Lecture Notes: A Nanobody Against a HAD Family Hydrolase

The target is a HAD family hydrolase from Hyphomicrobiales; the sequence used here may be one domain of it. Enzymes of this family commonly use an aspartate as the catalytic nucleophile.

Target sequence: MPRKVVDTLILDLDNTLFDWFAVWYASFEPIYREILKQTGRAEAEIQAEIQNVHRTRRTSEYTFLLEEIEALADSRQRGDIRAKFRDAIELSRQGRDLNLKLYPSVFRSLWRIKDQGTKIVAYTESMAFYSAYRLKRFGLDGVIDIMFSPEDHDMPSGVSVDSMRRLPEEF

The binder is a nanobody of 115 residues, and numbering in both chains simply runs along the sequence shown, not by an antibody scheme.

Starting sequence: QVQLVESGGALVQPGGSLRLSCAASGFTSSLAVYRWYRQAPGKEREWVAGMFQFFGIISYEDSVKGRFTISRDDARNTVYLQMNSLKPEDTAVYYCNVIVSGQYWGQGTQVTVSS

This is the structural model for those sequences.
């Protein structure tokens, strides 16, 4: 007997398909510790600056944080931010790679739903660049039919592609 | 040594309210991420709510959004989950979780929503 085609599945990506908090913590914590180390400032002061940038840019995953923290203004003028943050950025990338995993059974469940003819629509509060990277990393770019996400930010003035903390070059 | 102790689980009627508590000890990091998970019989553990108070990040799983509220009392080092408009499908063991320099879990507290 033919199976009935089911309508549309609408789902949220972050913390629903994968542990967004674990990925975010592992990727952010090395950067945060390095900011404290390089500036020597009180944690509360750095917290307030970071919160302000995140609020202004409407994301906690802001690519250009190091370029906009006022506590690092002297380092930016000296041009040594990239060198001083090299190891922290590498730890950040490693933390993301280790933690960016689908919850158990998600991949199989979504393919089973897709095979039944269901259209899968995803939404996310994460920026488009990161969301697209994650879908490709999960092997879901052929499974999710439509994705809604916030738009990426323009590159700030004076920032080169080489100084960005964007996803790996294979992106 | 990080320890998390949940409490407040109970039997409650549909439409009722319940507040879960998670007493945390053994760490002092301001970067800690607090989360609630739940596991119904025969199902996988699922994320319910999370907070990174340090940066004002709070989020909820879609099915509990608007009904559940995660909060924290800094003085008591205690995280709460206020659950309103409870439904039978909210029946589960609820677990507190923290990320601080590793991941740590409590032993869970049972919530049963039944007539």
């Amino acid at each position: 007997m033919p199976r009935k085609v089911v309508d549309t599945l609408i789902l949220d990506l972050d913390n629903t398909l994968f542990d967004w908090f674990a990925v975010w913590y592992a990727s952010f914590e090395p950067i945060y510790r390095e900011i404290l180390k390089q500036t020597g400032r009180a944690e509360a002061e750095i917290q307030a600056e970071i919160q302000n940038v995140h609020r202004t840019r409407r994301t906690s995953e802001y690519t250009f944080l190091l370029e906009e923290i006022e506590a690092l203004a002297d380092s930016r003028q000296r041009g040594d931010i990239r060198a001083k943050f090299r190891d922290a950025i590498e730890l950040s990338r490693q933390g993301r790679d280790l933690n960016l995993k689908l919850y158990p059974s998600v991949f199989r469940s979504l393919w089973r739903i897709k095979d039944q003819g269901t259209k899968i629509v995803a939404y996310t509060e994460s920026m488009a660049f990161y969301s697209a990277y994650r879908l490709k990393r999960f092997g879901l770019d052929g499974v999710i039919d439509i994705m809604f996400s916030p738009e990426d930010h323009d590159m700030p003035s004076g920032v080169s592609v080489d100084s960005m903390r964007r996803l790996p070059e294979e992106f | 040594q990080v320890q998390l102790v949940e409490s407040g689980g109970a039997l409650v009627q549909p439409g009722g309210s319940l507040r879960l508590s998670c007493a945390a000890s053994g760490f002092t990091s301001s970067l800690a991420v607090y989360r609630w998970y739940r596991q119904a019989p025969g199902k996988e553990r699922e994320w319910v709510a999370g907070m990174f108070q340090f940066f004002g990040i709070i989020s909820y799983e879609d099915s509990v959004k608007g009904r559940f509220t995660i909060s924290r009392d800094d003085a008591r080092n205690t995280v709460y989950l206020q659950m309103n408009s409870l439904k039978p499908e909210d029946t589960a063991v609820y677990y507190c979780n923290v990320i601080v320099s590793g991941q740590y879990w409590g032993q869970g507290t049972q919530v049963t929503v039944s007539s």

The site is mostly helical. At its center lies an aromatic patch formed by target residues W20, F21, W24, Y25, F28 and Y32. Around it sit polar and charged target residues: D19, E29, E43, Q47, Q51, H54 and S60. In the starting design, CDR1 residues S30, L31, V33 and R35 meet this surface, as do F52, F54, F55 and I57 of CDR2 and I99 of CDR3. The structures and binding outcomes in these notes are all computed by a prediction model; none is measured.

Each design below is compared with the parent sequence, meaning the best design so far.

1. The first design carries one substitution, V33I, in CDR1. Predicted affinity increases, and I33 enters the parent sequence. V33 packs against target F21 and Y25; I33 keeps both and also reaches W24. The slightly larger aliphatic side chain probably covers more of the aromatic patch. The pose also shifts: binder S29 gains a hydrogen bond to target Y25, while Y37 loses one to D19, so the new side chain may not account for the whole effect.

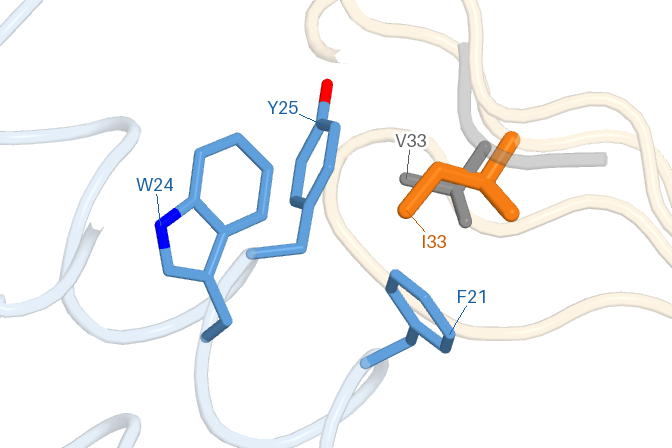
Close-up of V33I with target residues F21, W24 and Y25; the old side chain is gray, the new one orange and the target's residues blue. The close-ups each come from a single predicted structure, whose polar contacts are dashed; the text counts only contacts that most of the models share.

2. This design combines S30Y in CDR1 with V100I in CDR3. The pair is predicted to be strongly deleterious, and the parent sequence stands. In the parent, S30 hydrogen-bonds to target E43 and Q47, while V100 only grazes Y25. The variant has no reliably predicted placement, so its new contacts cannot be read. A bulky tyrosine may fit poorly where a small serine sits among polar neighbors, but the two substitutions are not separated.

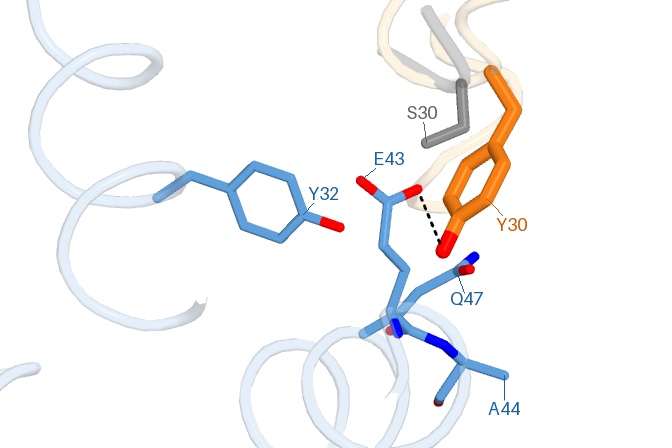
Close-up of S30Y with target residues Y32, E43, A44 and Q47.

3. Here the only substitution is L31M, in CDR1. Predicted affinity decreases, so L31 stays. L31 lies against target Y25, F28, E29 and Y32; M31 keeps all of these except F28. Nearby, binder F54 gives up packing on target Q51 and H54 and gains Y32, and the S29 hydrogen bond to Y25 disappears. Both side chains are hydrophobic, so the likelier cause is this modest loss of contact in the present context, not a change in polarity.

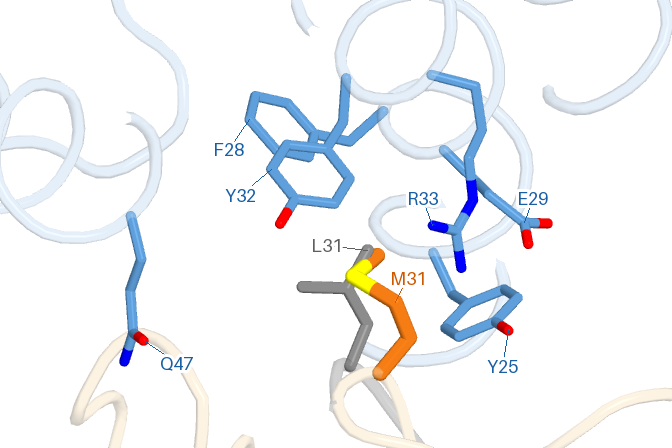
Close-up of L31M with target residues Y25, F28, E29, Y32, R33 and Q47.

4. Two substitutions come together: R35M in CDR1 and F52W in CDR2. The combination is predicted to be deleterious and is not carried forward. R35 forms a salt bridge with target D19; M35 packs on F21 instead. F52 touches only F21, whereas W52 spreads over W20, F21, W24 and S60. More aromatic contact therefore does not rescue the design, perhaps because uncharged methionine leaves D19 without its partner.

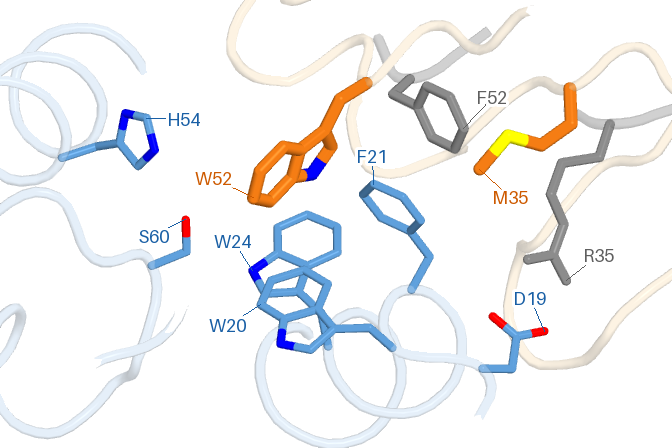
Close-up of F52W and R35M with target residues D19, W20, F21, W24, H54 and S60.

5. S30A in CDR1 is paired with S101T in CDR3. Predicted affinity decreases, and the parent sequence is kept. S30 hydrogen-bonds to target E43 and Q47, but A30 is merely near them and Y32. T101 preserves the hydrogen bond that S101 makes to E29 and adds one from its backbone to Y25. The contacts point toward S30A, since alanine's side chain cannot hydrogen-bond, though binder F54 also loses packing on target W24, Q51 and H54.

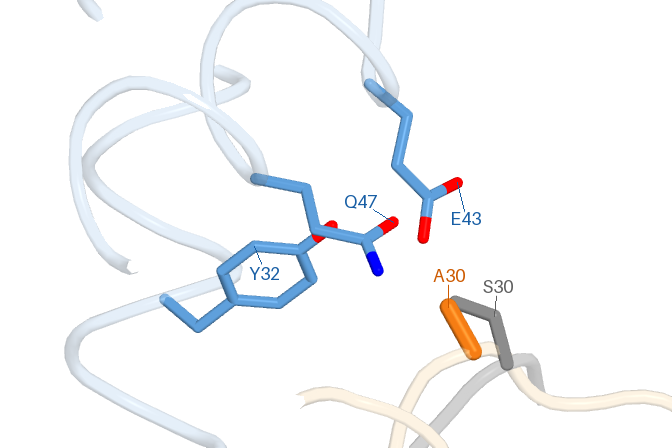
Close-up of S30A with target residues Y32, E43 and Q47.

6. Four substitutions arrive at once: S29T and L31D in CDR1, F52D and F54N in CDR2. Predicted affinity decreases sharply, and none is retained. In the parent, S29 hydrogen-bonds to target Y25 and R33, L31 packs along Y25, F28, E29 and Y32, and F52 meets F21. F54 packs on W24, F28, Q47, I50, Q51 and H54, with a backbone hydrogen bond to Q51. No dependable pose is predicted for the variant. Replacing three hydrophobic side chains with acidic or polar ones probably suits this largely aromatic surface badly.

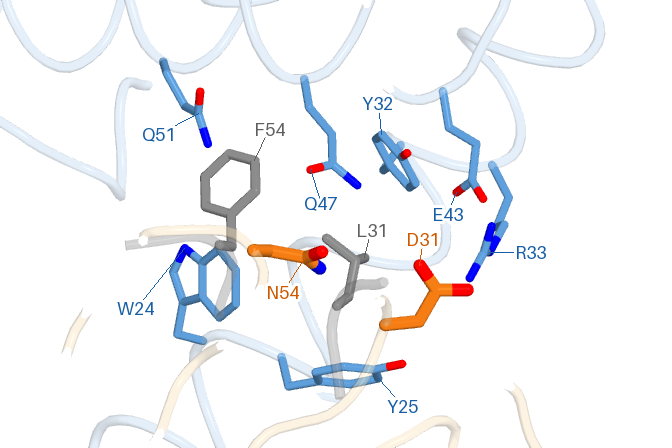
Close-up of F54N and L31D, laid onto the earlier design's pose, with target residues W24, Y25, Y32, R33, E43, Q47 and Q51.

7. S101G, in CDR3, is tested alone. It is predicted to be deleterious, and S101 remains. The S101 hydrogen bond to target E29 goes, because glycine has no side chain to make it, and a backbone hydrogen bond to Y25 appears. At a distance, S29 loses its hydrogen bond to Y25, and F54 loses packing on W24 and Q51. Binder R35 and W47 both gain packing on F21. The missing polar contact may contribute, but the changes around F54 could matter as much.

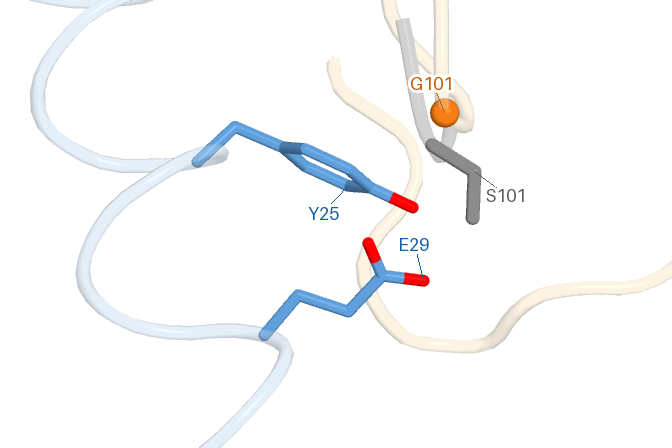
Close-up of S101G with target residues Y25 and E29.

8. The next substitution is V100A, also in CDR3. It is predicted to be neutral, and the parent sequence does not change. V100 hardly meets target Y25, and A100 makes a backbone hydrogen bond to that residue. Since the valine side chain does little at the interface, trimming it plausibly costs little. The S101 hydrogen bond to target E29 is also lost here without a predicted penalty, so that bond alone does not look decisive.

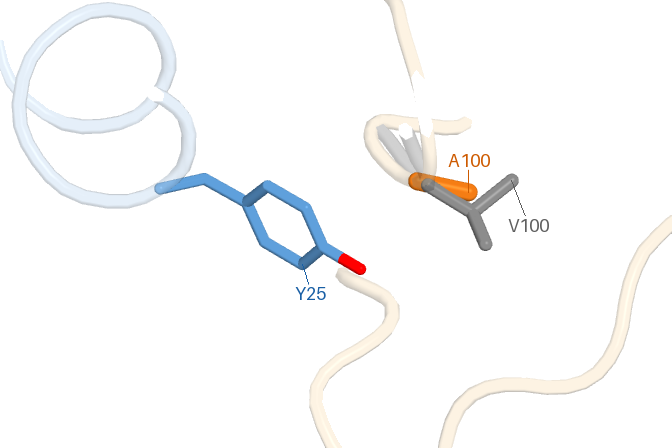
Close-up of V100A with target residue Y25.

9. This design joins L31A and I33V in CDR1 with F55D in CDR2 and I99K in CDR3. The set is predicted to be strongly deleterious, and the parent sequence survives intact. L31 and I33 pack on the aromatic patch, as does F55 on target W20, F21, W24 and S60, and I99 on F21, A22 and Y25. The variant's placement is too uncertain to give new contacts. Two smaller side chains and two charged ones plausibly weaken hydrophobic packing, but no single substitution can be blamed.

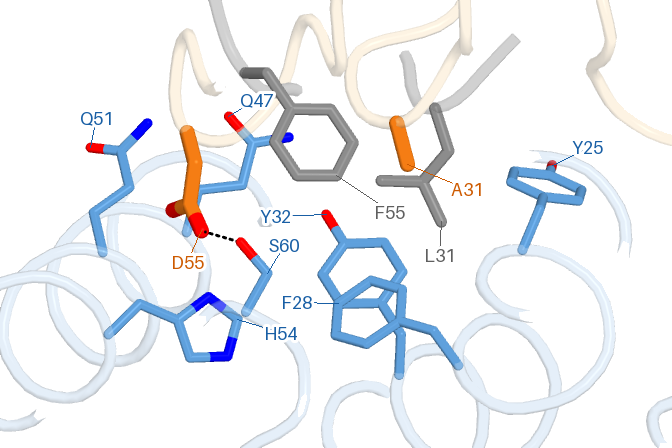
Close-up of F55D and L31A with target residues Y25, F28, Y32, Q47, Q51, H54 and S60.

10. Neighboring CDR2 positions change together in F54E and F55Y. Predicted affinity decreases, and both phenylalanines stay. F54 packs broadly on target W24, F28, Q47, I50, Q51 and H54; E54 keeps only the backbone hydrogen bond to Q51. Y55 leaves W20, F21, W24 and S60 and packs on F28, Q47 and I50 instead. The pose shifts, so the tyrosine seems to occupy part of the area F54 covered. A charged glutamate is probably a poor substitute for hydrophobic packing there.

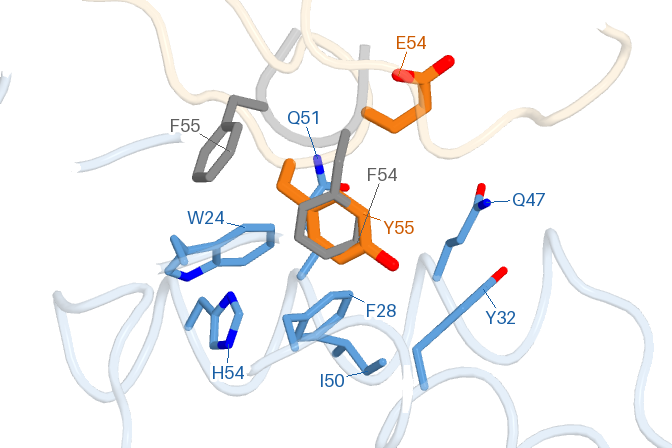
Close-up of F55Y and F54E with target residues W24, F28, Y32, Q47, I50, Q51 and H54.

11. S29G, S30A and I33V in CDR1 accompany S101T in CDR3. The group is predicted to be deleterious and is dropped. G29 has no lasting target contact, where S29 hydrogen-bonds to Y25 and R33. A30 loses the hydrogen bonds to E43 and Q47, V33 gives up W24, and T101 only brushes Y25 and E29. New packing by binder R35 and W47 on target F21 does not compensate. The shared theme is probably lost polar contact and a smaller hydrophobic side chain, with no way to rank the four.

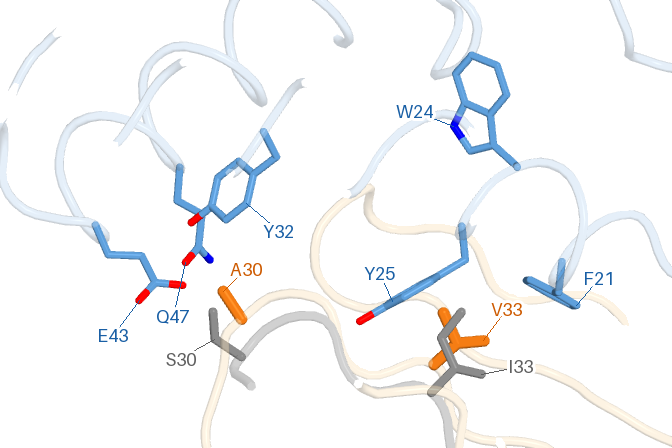
Close-up of I33V and S30A with target residues F21, W24, Y25, Y32, E43 and Q47.

12. Another group of four follows: S29F in CDR1, F54Y and F55I in CDR2, and S101Y in CDR3. Predicted affinity decreases by a large margin, and the parent sequence holds. Neither F29 nor I55 finds a lasting target contact. Y54 retains W24, Q47 and Q51 but loses F28, I50 and H54, while Y101 packs on Y25 and A26. The pose shifts and the R35 salt bridge with target D19 breaks, a loss of charge pairing that probably contributes. New contacts from binder T28 to Y25 and E29 do not offset it.

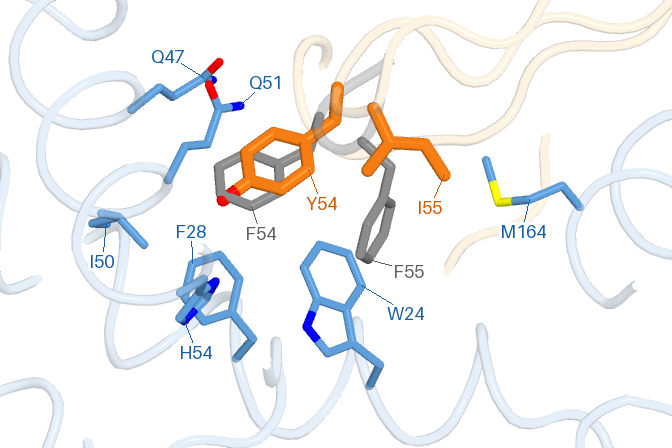
Close-up of F54Y and F55I with target residues W24, F28, Q47, I50, Q51, H54 and M164.

13. F55V in CDR2 appears with V100L in CDR3. The pair is predicted to be deleterious, so F55 and V100 remain. V55 still packs on target W24 and S60 but no longer on W20 or F21; L100 gains a backbone hydrogen bond to Y25. With F52 unchanged beside it, the smaller side chain at 55 probably leaves aromatic surface uncovered. The pose also shifts, costing S29 and S30 one hydrogen bond each, to Y25 and Q47 respectively.

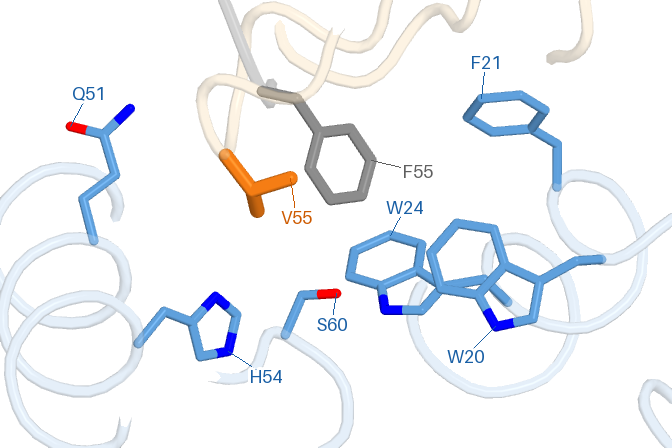
Close-up of F55V with target residues W20, F21, W24, Q51, H54 and S60.

14. A32Q in CDR1 is combined with F55W in CDR2. Predicted affinity decreases, and the parent sequence is again retained. Position 32 only skims target Y25 before and after. W55 packs on W24, H54 and S60 and hydrogen-bonds to H54, but gives up W20 and F21. Binder F54 loses W24 and H54, and S29 loses its hydrogen bond to Y25. These losses may outweigh the new bond, though the contacts do not settle the matter.

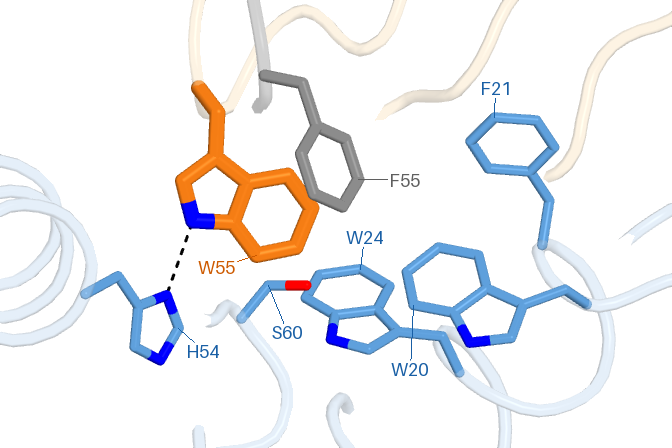
Close-up of F55W with target residues W20, F21, W24, H54 and S60.

15. Two CDR2 substitutions, F52I and F55S, are made together. Predicted affinity increases, and both join the parent sequence. F52 packs only on target F21, whereas I52 reaches W20, F21 and W24. S55 gives up the packing F55 had and lies loosely near Q51. Isoleucine at 52 thus seems to take over most of the aromatic contact once made from 55. Binder R35 and W47 also gain packing on F21, while S101 loses its hydrogen bond to E29. The pair's separate contributions are unknown.

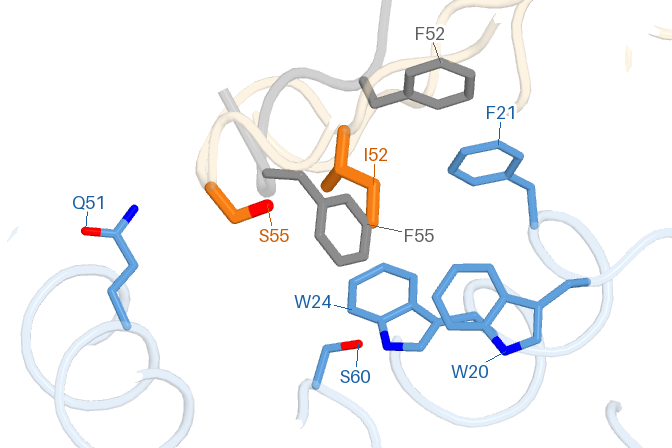
Close-up of F55S and F52I with target residues W20, F21, W24, Q51 and S60.

16. L31M and A32V in CDR1 are joined by F54I and S55N in CDR2. The set is predicted to be beneficial, and all four are carried forward. M31 packs on target W24, Y25, F28 and E29 and adds a backbone hydrogen bond to Y25; V32 barely meets Y25. I54 has a smaller footprint than F54, on Y32 and Q47. N55 hydrogen-bonds to H54 and S60, and its backbone to Q51. A polar amide probably suits those polar neighbors. L31M was unfavorable alone, so its effect appears to depend on context.

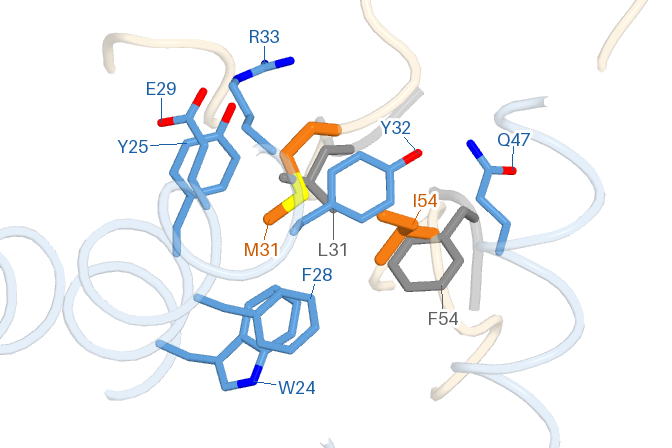
Close-up of L31M and F54I with target residues W24, Y25, F28, E29, Y32, R33 and Q47.

17. I54V in CDR2 is paired with I99Y in CDR3. The pair is predicted to be neutral, and the parent sequence is left as it was. V54 packs on target W24, F28, Y32 and Q47, more residues than I54 touches. Y99 keeps A22 and Y25 but loses F21, and the backbone hydrogen bond from N55 to Q51 goes. Gains and losses may roughly cancel, though the pair cannot show which substitution does what.

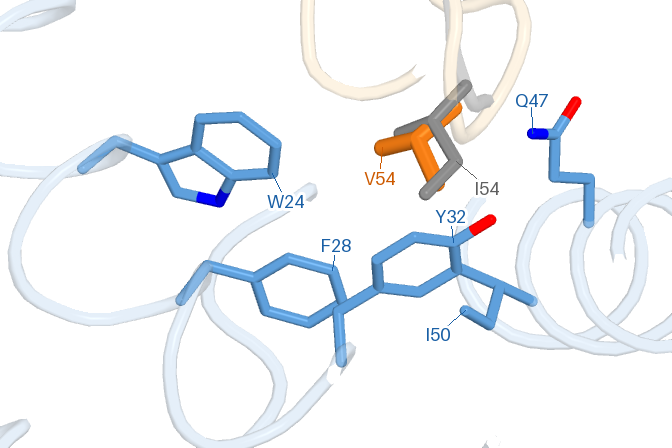
Close-up of I54V with target residues W24, F28, Y32, Q47 and I50.

The best design is therefore the parent sequence reached with L31M, A32V, F54I and S55N. Relative to the start it carries L31M, A32V, V33I, F52I, F54I and F55N, and its predicted affinity is much higher.

Final sequence: QVQLVESGGALVQPGGSLRLSCAASGFTSSMVIYRWYRQAPGKEREWVAGMIQINGIISYEDSVKGRFTISRDDARNTVYLQMNSLKPEDTAVYYCNVIVSGQYWGQGTQVTVSS

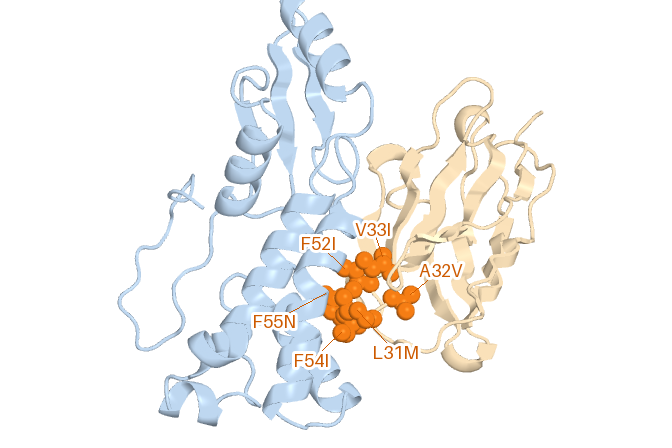
The whole final complex, with the target pale blue, the binder pale orange, and the side chains that differ from the start shown as orange spheres.

What does this target want from a binder? The predictions favor aliphatic side chains facing the aromatic patch. Position 33 has the clearest support, because V33I is beneficial alone. Isoleucine at 52 looks suitable too, but it arrived with F55S. Position 54 favors a hydrophobic residue: isoleucine sits in the best design and valine in a neutral pair, while glutamate, asparagine and tyrosine appear only in weaker combinations. Position 31 also calls for a hydrophobic side chain, with the choice between leucine and methionine depending on context. I99 packs well on target F21, A22 and Y25.

The polar rim asks for something different. S30 is worth keeping for its hydrogen bonds to target E43 and Q47, and R35 for its salt bridge with D19, though neither was replaced alone. At 55, asparagine suits Q51, H54 and S60 once isoleucine occupies 52. At 101, serine is favored over glycine, but its bond to E29 is not essential. Position 100 tolerates alanine.

The predictions advise against acidic residues at 31, 52, 54 and 55, lysine at 99, and bulky aromatics at 29, 30 and 101, although every one of these was tested only in combination. One question stays open: binder D62 lies near target D12, a pairing of like charges that no design here alters.